# Reshaping a Minibinder Against an AraC-like DNA-binding Protein

The starting design was an 87-residue minibinder modelled against an AraC-like DNA-binding protein from Gammaproteobacteria. All structures and binding effects described here were computed, not measured.

Target sequence: MNRVDRDDTGVEREASASALLRYVHAVRQYGVDTESALAALGLQQQDIQNSQLRLPSKTHERLMLELVSLSGDRLFGLNAGLIVQPDAWTVLGYILINSASVGDAMARVVSYEKLIGELGTSHIEPLDGQICMSWQAHLRDPLAKRHMVENVLASWFSFGQWVADSKHPPCKVLFEHALPDGVSNTDYEHVFGCSVYFDQPKSGIVVDEEILALPLRQPDAALLTALENHAQKQLLGLDANAQSWTGLVQVELRRQLQIGVINKSEVAARLDMSERTLQRYLRREGTHYQQILDELRQKQAMQYLADPEHSLTDIAQALGYIETASFFRKFKTWTGMTPGEYRDSMLSELNNGHDFIG

Starting binder sequence: MKDKFYVLSEKEKKKLQKKIKKEGLEEDGIDYSKIPVTRKEFNAFQKFIIEKLEEEGEENKIDQMLNYLWRVAEENGSGGIEKLLKD

Structure prediction before any mutation:
């Protein structure tokens, strides 16, 4: 099942949850309730603002398919790419803003794109006396793939024009996929300001070599150095950390906690594996299912206890405990105090904070 | 949280605004929540955020705080990003 989602080493392909920001932001113009769409996938708004949370390509595809459906826009991915959002590109967006030229920025996309994700690979190659910047997608679902390819190329186009303060169009745009049903080639040509070709060997933007020397807005070299040092440390961390099964289990368990139903078999099924296989993978990461669940329940309990409107019985039920007494015993094991004592302790700590003279 | 893209609390947001003032980039009587941040201010705070968090061993927070600063600049006016790039 997951072979197409893995690189040559067998590691599952993934991308930063923050890569979803551009799609979630874009879909708002269609009146879509983004919180409900995220929740259906076990995600909260804070998750997609966390560049350190990595999600499998399958999860990215599922959200894209949901947003395409909810938007009703056959060109959703393309149109989402026309909104310039550097924060959706993690530190890479800020690196690009501070680069000296178009060519320097393009090279940095290739160097740092893994920070955004592994959903595709960028290449810069000569093509018939010109330069082609292409994106090779590593995605399974043809519809999600089309929207993501269109988003990436539109994003390169729109960001490039914006940061270079230039309206110079590309020479041409190439797509591997066929022209979709219900849209015209003119719909794409209006976006890019140039000819667009479908059923091509690769998806890419073709520019004249002279464009590479086009200066960007005035960069700050000291800032760029600091950003790159940070980015390089992040890249080293990604090479040392494969996608985390712990993180995937956390996402699914948060979804289950929202509906008050905790089911280990369902977690494993949603990850396309047996419970035994899941536990083996978690053990390799230094944890196990119950530990992850306990940590999530503890964190959620503490958040609920901060709101006095939540009764202790309601909290126990929301965390999936059949008996309130079981919640009390477990919470005391976690914190050394009962939930009521913890809430009282928090109220005392808040009063000390209110007494702070600023 | 449909209107927020930031992970930072209101307390953290005010702390960053205070740093803008401390760096001497704020004019008297101007509510910076209502005007665009200049490119100089934006760059100064990006460098400050990176250096400060690296010194404290909290590199994992750098992206979140850079994104927060970008959102503050965007909220300070229509075309906030474009204004930053023109300064």

Three binder helices met the target. On helix 2, Arg39 hydrogen-bonded to target Asn98 and the Gln218 backbone, while Asn43, Gln46, Lys47, Ile50 and Glu54 followed the target from Asp220 to Lys233. On helix 3, Asp63 hydrogen-bonded to target Ser51, His230 and Gln234, and Trp70 lay against target Pro86, Asp87, Tyr94 and Ile97. Helix 4 brought Ile81, Glu82 and Leu85 to target Trp162.

## p.Phe5Ile/p.Leu66Val

For p.Phe5Ile/p.Leu66Val, predicted binding was lower than for the starting design, and no reliable pose emerged. Binder Phe5, on strand 1, had no steady target contact, whereas Leu66 had rested on target Tyr94. The shorter valine may have fallen short of that ring, although a folding effect from position 5 was also possible.

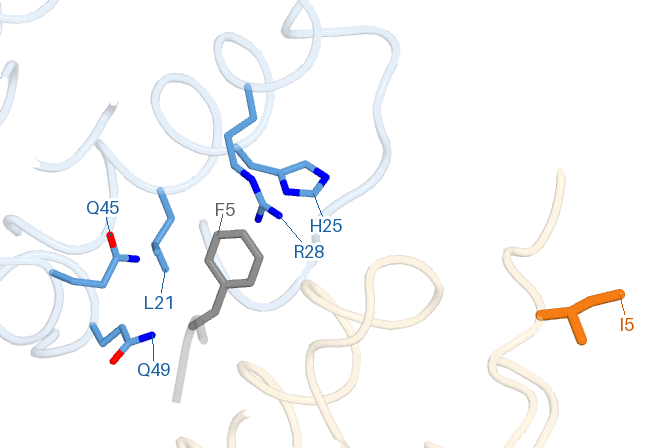
Binder p.Phe5Ile is overlaid on the earlier pose, with the old side chain gray, the new one orange, and target residues including Leu21, His25 and Arg28 blue. Only one of the repeated predictions is pictured each time, with dashes for its possible hydrogen bonds; the text follows the consensus of the predictions, so the two can differ.

## p.Asn43Phe/p.Gln64Asn

Engineered into the current lead, p.Asn43Phe/p.Gln64Asn loosened predicted binding and left the binder's placement uncertain. Binder Asn43 had hydrogen-bonded to target Asp220 and touched Leu223, while Gln64 on helix 3 only grazed target Gln49 and Asn50. The phenyl ring may have been too bulky, but neither substitution was tested alone.

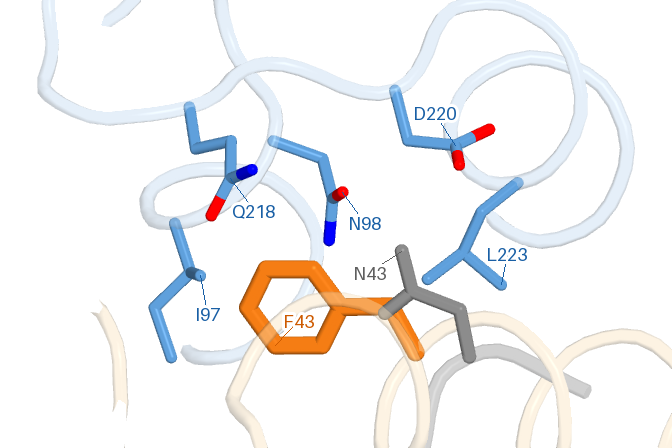
Binder p.Asn43Phe is shown with target Asn98, Gln218, Asp220 and Leu223.

## p.Ile62Asn/p.Trp70Lys/p.Glu82Trp

Once p.Ile62Asn/p.Trp70Lys/p.Glu82Trp was introduced, binding was expected to decrease sharply, and no dependable pose remained. Binder Ile62 had leaned on target His230, Trp70 had covered the patch around target Tyr94, and Glu82 had bonded to target Trp162 and Arg217. Two hydrophobic side chains became polar and an acid became aromatic, so any of the three could have contributed.

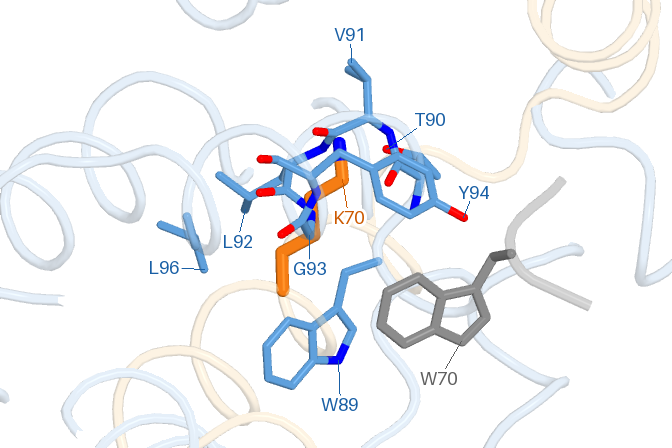
Binder p.Trp70Lys is overlaid on the earlier pose near target Trp89, Thr90 and Tyr94.

## p.Asn43Ile

The p.Asn43Ile mutant was predicted to bind more avidly than the current lead, and replaced it. Binder Ile43 gave up the hydrogen bond to target Asp220 but kept the packing against Asp220 and Leu223. A compact hydrophobic side chain plausibly suited the neighboring leucine well enough to offset that loss.

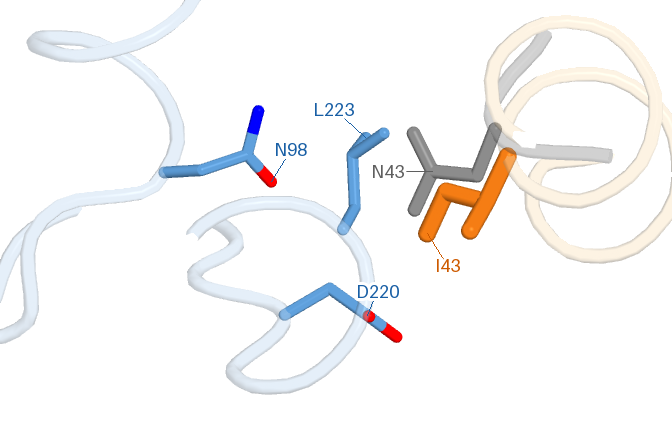
Binder p.Asn43Ile appears beside target Asn98, Asp220 and Leu223.

## p.Glu54Ala/p.Glu82Val

The p.Glu54Ala/p.Glu82Val design was a predicted setback. Binder Ala54 could not keep the salt bridge to target Lys233, and Val82 lost both the hydrogen bond to target Trp162 and the salt bridge to Arg217. The pose shifted, and binder Lys47 let go of target Asp220 and Leu223. Binder Glu59 took over the pairing with target Lys233, apparently without making up the difference.

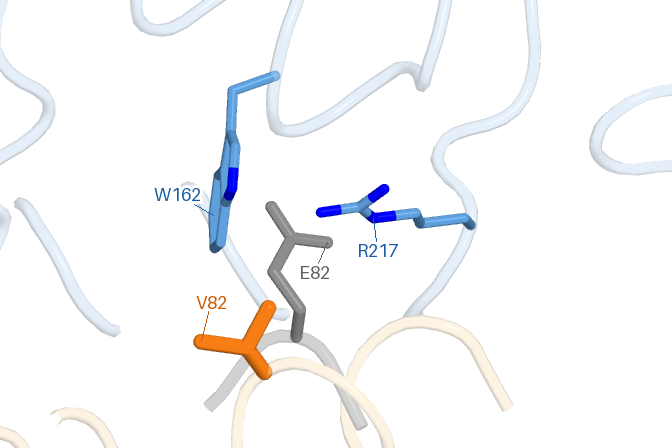
Binder p.Glu82Val is shown with target Trp162 and Arg217.

## p.Gln46Met

For the p.Gln46Met variant, computed affinity fell steeply, and the binder could not be placed with confidence. Binder Gln46 had packed against target Leu223, seemingly a good partner for methionine. That contact did not explain the result, a reminder that a hydrophobic neighbor does not always call for a hydrophobic substitution.

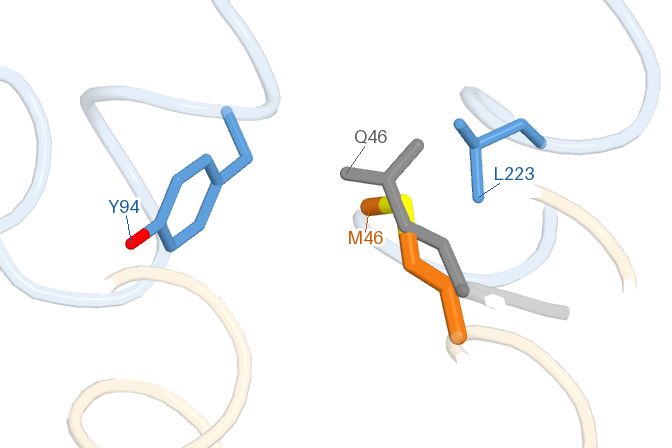
Binder p.Gln46Met is overlaid on the earlier pose beside target Tyr94 and Leu223.

## p.Lys86Glu

For p.Lys86Glu, modelled binding was lower. In the binder's terminal loop, Lys86 had brushed target Arg217, and Glu86 merely brushed target Gln218. The charge reversal produced no salt bridge with the arginine, and such faint contacts left the decline unexplained.

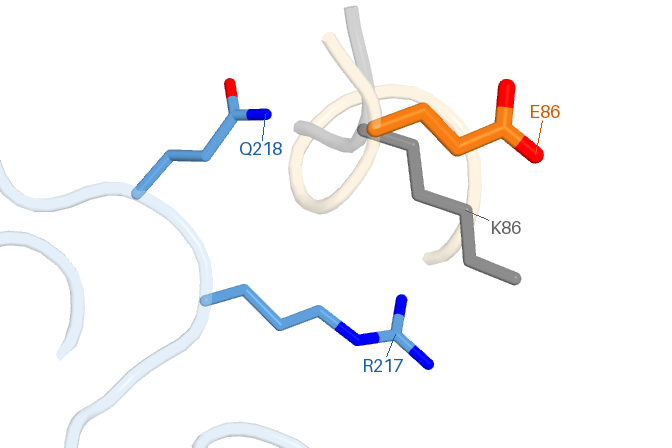
Binder p.Lys86Glu appears with target Arg217 and Gln218.

## p.Asp63Arg/p.Lys86Glu

Built into the current lead, p.Asp63Arg/p.Lys86Glu greatly loosened predicted binding and yielded no trustworthy pose. Because p.Lys86Glu alone had cost less, p.Asp63Arg probably added to the damage. A long, positive arginine was unlikely to reproduce the hydrogen bonds from binder Asp63 to target Ser51, His230 and Gln234.

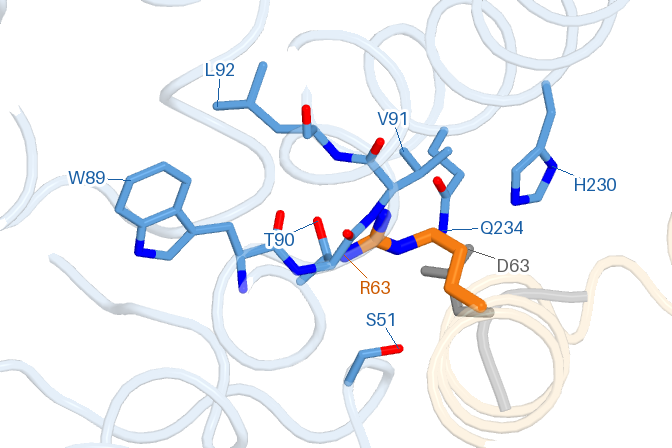
Binder p.Asp63Arg is overlaid on the earlier pose among target Ser51, Val91, His230 and Gln234.

## p.Gln64Asp/p.Leu85Phe

With p.Gln64Asp/p.Leu85Phe in place, binding was expected to increase, and both substitutions were carried forward. Binder Gln64 had only skimmed target Asn50, but Asp64 hydrogen-bonded to the backbone and side chain of target Ser51, which binder Asp63 stopped bonding to as the pose shifted. On helix 4, Leu85 had touched target Trp162 and Gln218, whereas the larger Phe85 spanned target Ile97, Trp162 and Arg217. The polar anchor, the broader packing or both could have helped.

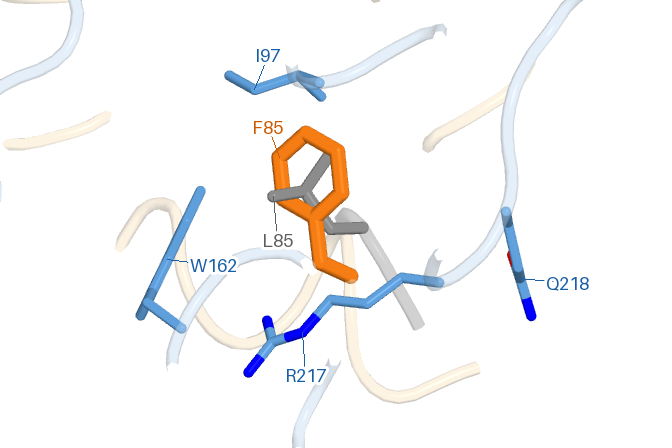
Binder p.Leu85Phe is shown with target Ile97, Trp162, Arg217 and Gln218.

## p.Phe5Tyr/p.Met65His

The p.Phe5Tyr/p.Met65His mutant was predicted to bind more avidly and became the current lead. Neither position, on strand 1 and helix 3 respectively, held a steady target contact before or after, and binder Arg39 lost a hydrogen bond to target Gln218. The contacts did not account for the gain, which may have arisen within the binder's fold.

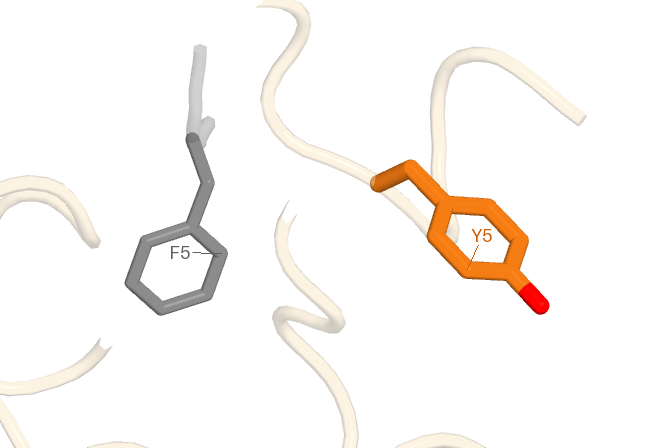
Binder p.Phe5Tyr is shown with the old binder overlaid on the new pose and no target residue close enough to draw.

## p.Ile35Val/p.Ile43Asn/p.Ser78Pro

The p.Ile35Val/p.Ile43Asn/p.Ser78Pro design was a predicted improvement and took over as the current lead. Restoring binder Asn43 recovered the hydrogen bond to target Asp220, although binder Asp63 lost contact with target Thr90 and the binder's Leu66 backbone lost its bond to target Tyr94. Positions 35, on strand 2, and 78, in a loop, still had no steady target partner. Since isoleucine had earlier beaten asparagine at position 43, those two substitutions may have supplied the gain, perhaps with proline stiffening the loop, but none was isolated here.

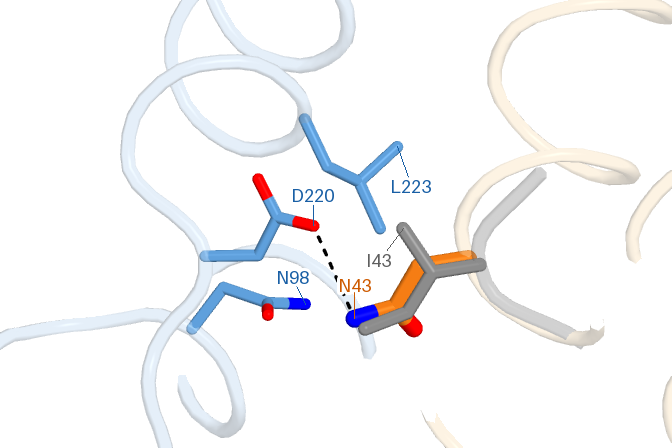
Binder p.Ile43Asn appears beside target Asn98, Asp220 and Leu223.

## p.Arg39Thr/p.Trp70Leu

For the p.Arg39Thr/p.Trp70Leu variant, predicted affinity fell far below that of the current lead. Binder Thr39 hydrogen-bonded to target Gln218 but lacked arginine's bonds to that residue's backbone and to target Asn98. Binder Leu70 kept target Pro86, Asp87 and Tyr94 but lost Ile97. Both smaller side chains seemed to lack the necessary reach, and a new contact from binder Ile81 to target Pro86 did not rescue the design.

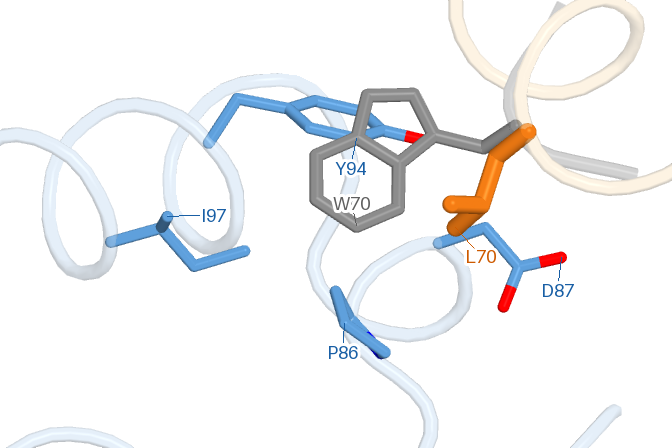
Binder p.Trp70Leu is shown with target Pro86, Asp87, Tyr94 and Ile97.

## p.Asn43Met/p.Ile50Tyr

For p.Asn43Met/p.Ile50Tyr, computed binding was much lower, and the binder adopted a different pose. Its residue 43 left target Asp220 and Leu223 for Ile97, while residue 50 moved from target Ala226 and Leu227 to Ala222, Leu223 and Ala226. One or both longer side chains may have kept helix 2 from seating as before.

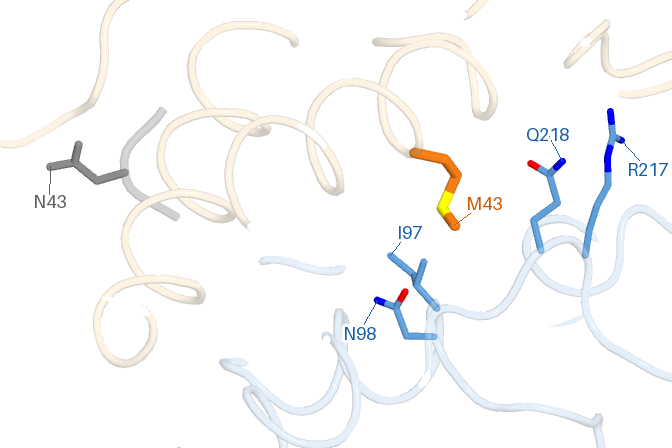
Binder p.Asn43Met appears near target Ile97, Asn98, Arg217 and Gln218, with the old binder overlaid on the new pose.

## p.Lys22Thr/p.Lys47Met

Engineered into the current lead, p.Lys22Thr/p.Lys47Met roughly preserved predicted binding and was not carried forward. Binder position 22, on helix 1, grazed target Gln46 either way. Binder Met47 lost lysine's salt bridge to target Asp220 but extended its packing from target Ala222 and Leu223 to include Ala226, while binder Asp63 slipped off target Ser51. The added nonpolar contact may have balanced the losses.

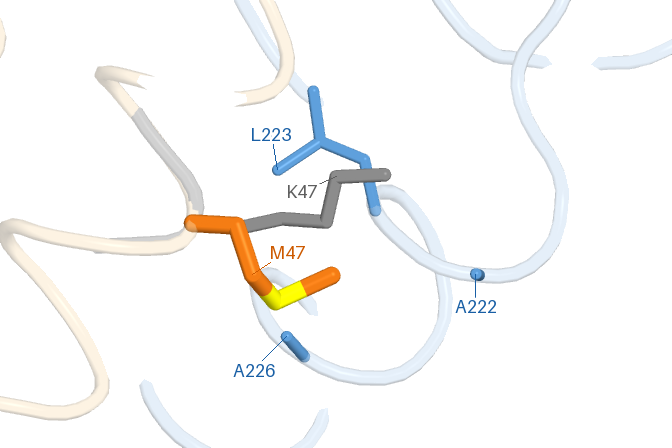
Binder p.Lys47Met appears beside target Ala222, Leu223 and Ala226, with the old binder overlaid on the new pose.

## p.Arg39His/p.Phe85Leu

Once p.Arg39His/p.Phe85Leu was introduced, binding was expected to decrease greatly. Like threonine, binder His39 bonded to target Gln218 but missed its backbone and target Asn98. Binder Leu85 retained target Trp162 but lost Ile97 and Arg217. Each position stopped bridging separate parts of the target, so both may have contributed.

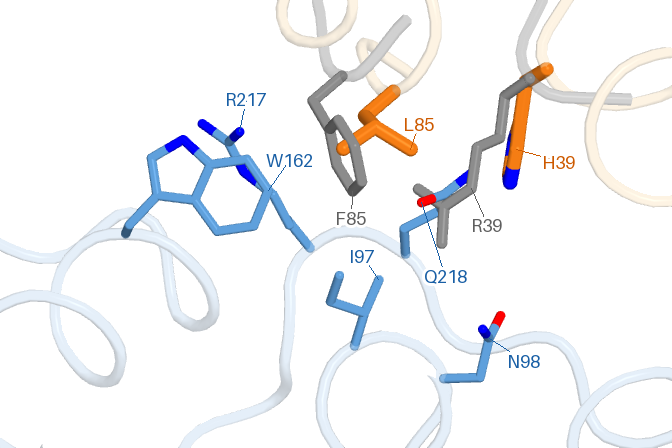
Binder p.Arg39His/p.Phe85Leu is shown with target Ile97, Asn98, Trp162, Arg217 and Gln218.

## p.Lys47Ile/p.Trp70Ile

The p.Lys47Ile/p.Trp70Ile mutant was predicted to bind far less avidly than the current lead. Binder Ile47 lost the salt bridge to target Asp220, and Ile70 only skimmed target Asp87, Thr90 and Tyr94. The pose shifted, separating binder Arg39 from the target's Gln218 backbone and binder Asp63 from target Val91. The design with Met47 had tolerated losing the same salt bridge, which suggested, without proving, that the missing tryptophan ring mattered more.

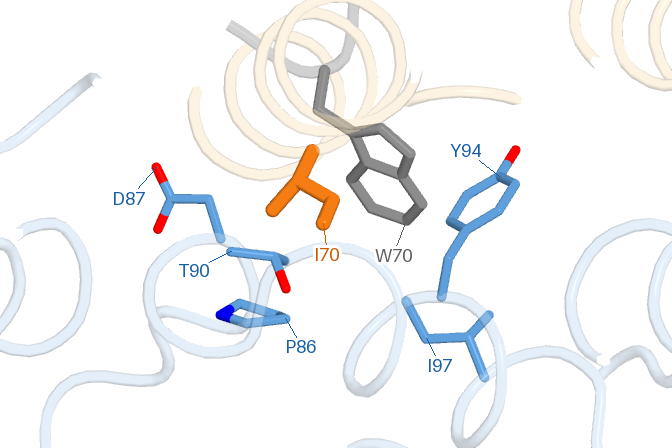
Binder p.Trp70Ile is shown with target Pro86, Asp87, Thr90, Tyr94 and Ile97.

## The resulting design

The best design arose from p.Ile35Val/p.Ile43Asn/p.Ser78Pro. With position 43 back to asparagine, it differed from the start by p.Phe5Tyr/p.Ile35Val/p.Gln64Asp/p.Met65His/p.Ser78Pro/p.Leu85Phe. It was predicted to bind far better than the starting design, through a confidently modelled interface.

Final binder sequence: MKDKYYVLSEKEKKKLQKKIKKEGLEEDGIDYSKVPVTRKEFNAFQKFIIEKLEEEGEENKIDDHLNYLWRVAEENGPGGIEKLFKD

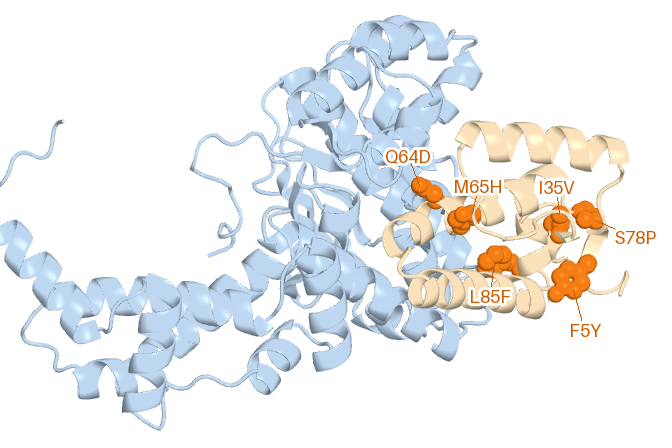
The final complex shows the target in pale blue and the binder in pale orange, with side chains that differ from the start as orange spheres.

## What this target wanted from a binder

The predictions favored broad aromatic side chains at two binder positions: tryptophan at 70, over target Pro86, Tyr94 and Ile97, and phenylalanine at 85, against target Ile97, Trp162 and Arg217. They also favored well-placed polar groups, with Arg39 reaching target Asn98 and the Gln218 backbone, Asp63 meeting target His230 and Gln234, Asp64 holding target Ser51, and Glu82 bonding to target Trp162. Most of these preferences were inferred from combined substitutions.

Around target Leu223, the favored designs had a compact asparagine or isoleucine at binder position 43, glutamine at 46 and isoleucine at 50, while 47 appeared to accept lysine or methionine. The predictions argued against long or aromatic residues at 43 and 50, methionine at 46, smaller residues at 39 and 70, removing the acids at 54 and 82 together, and reversing the charge at 63 or 86.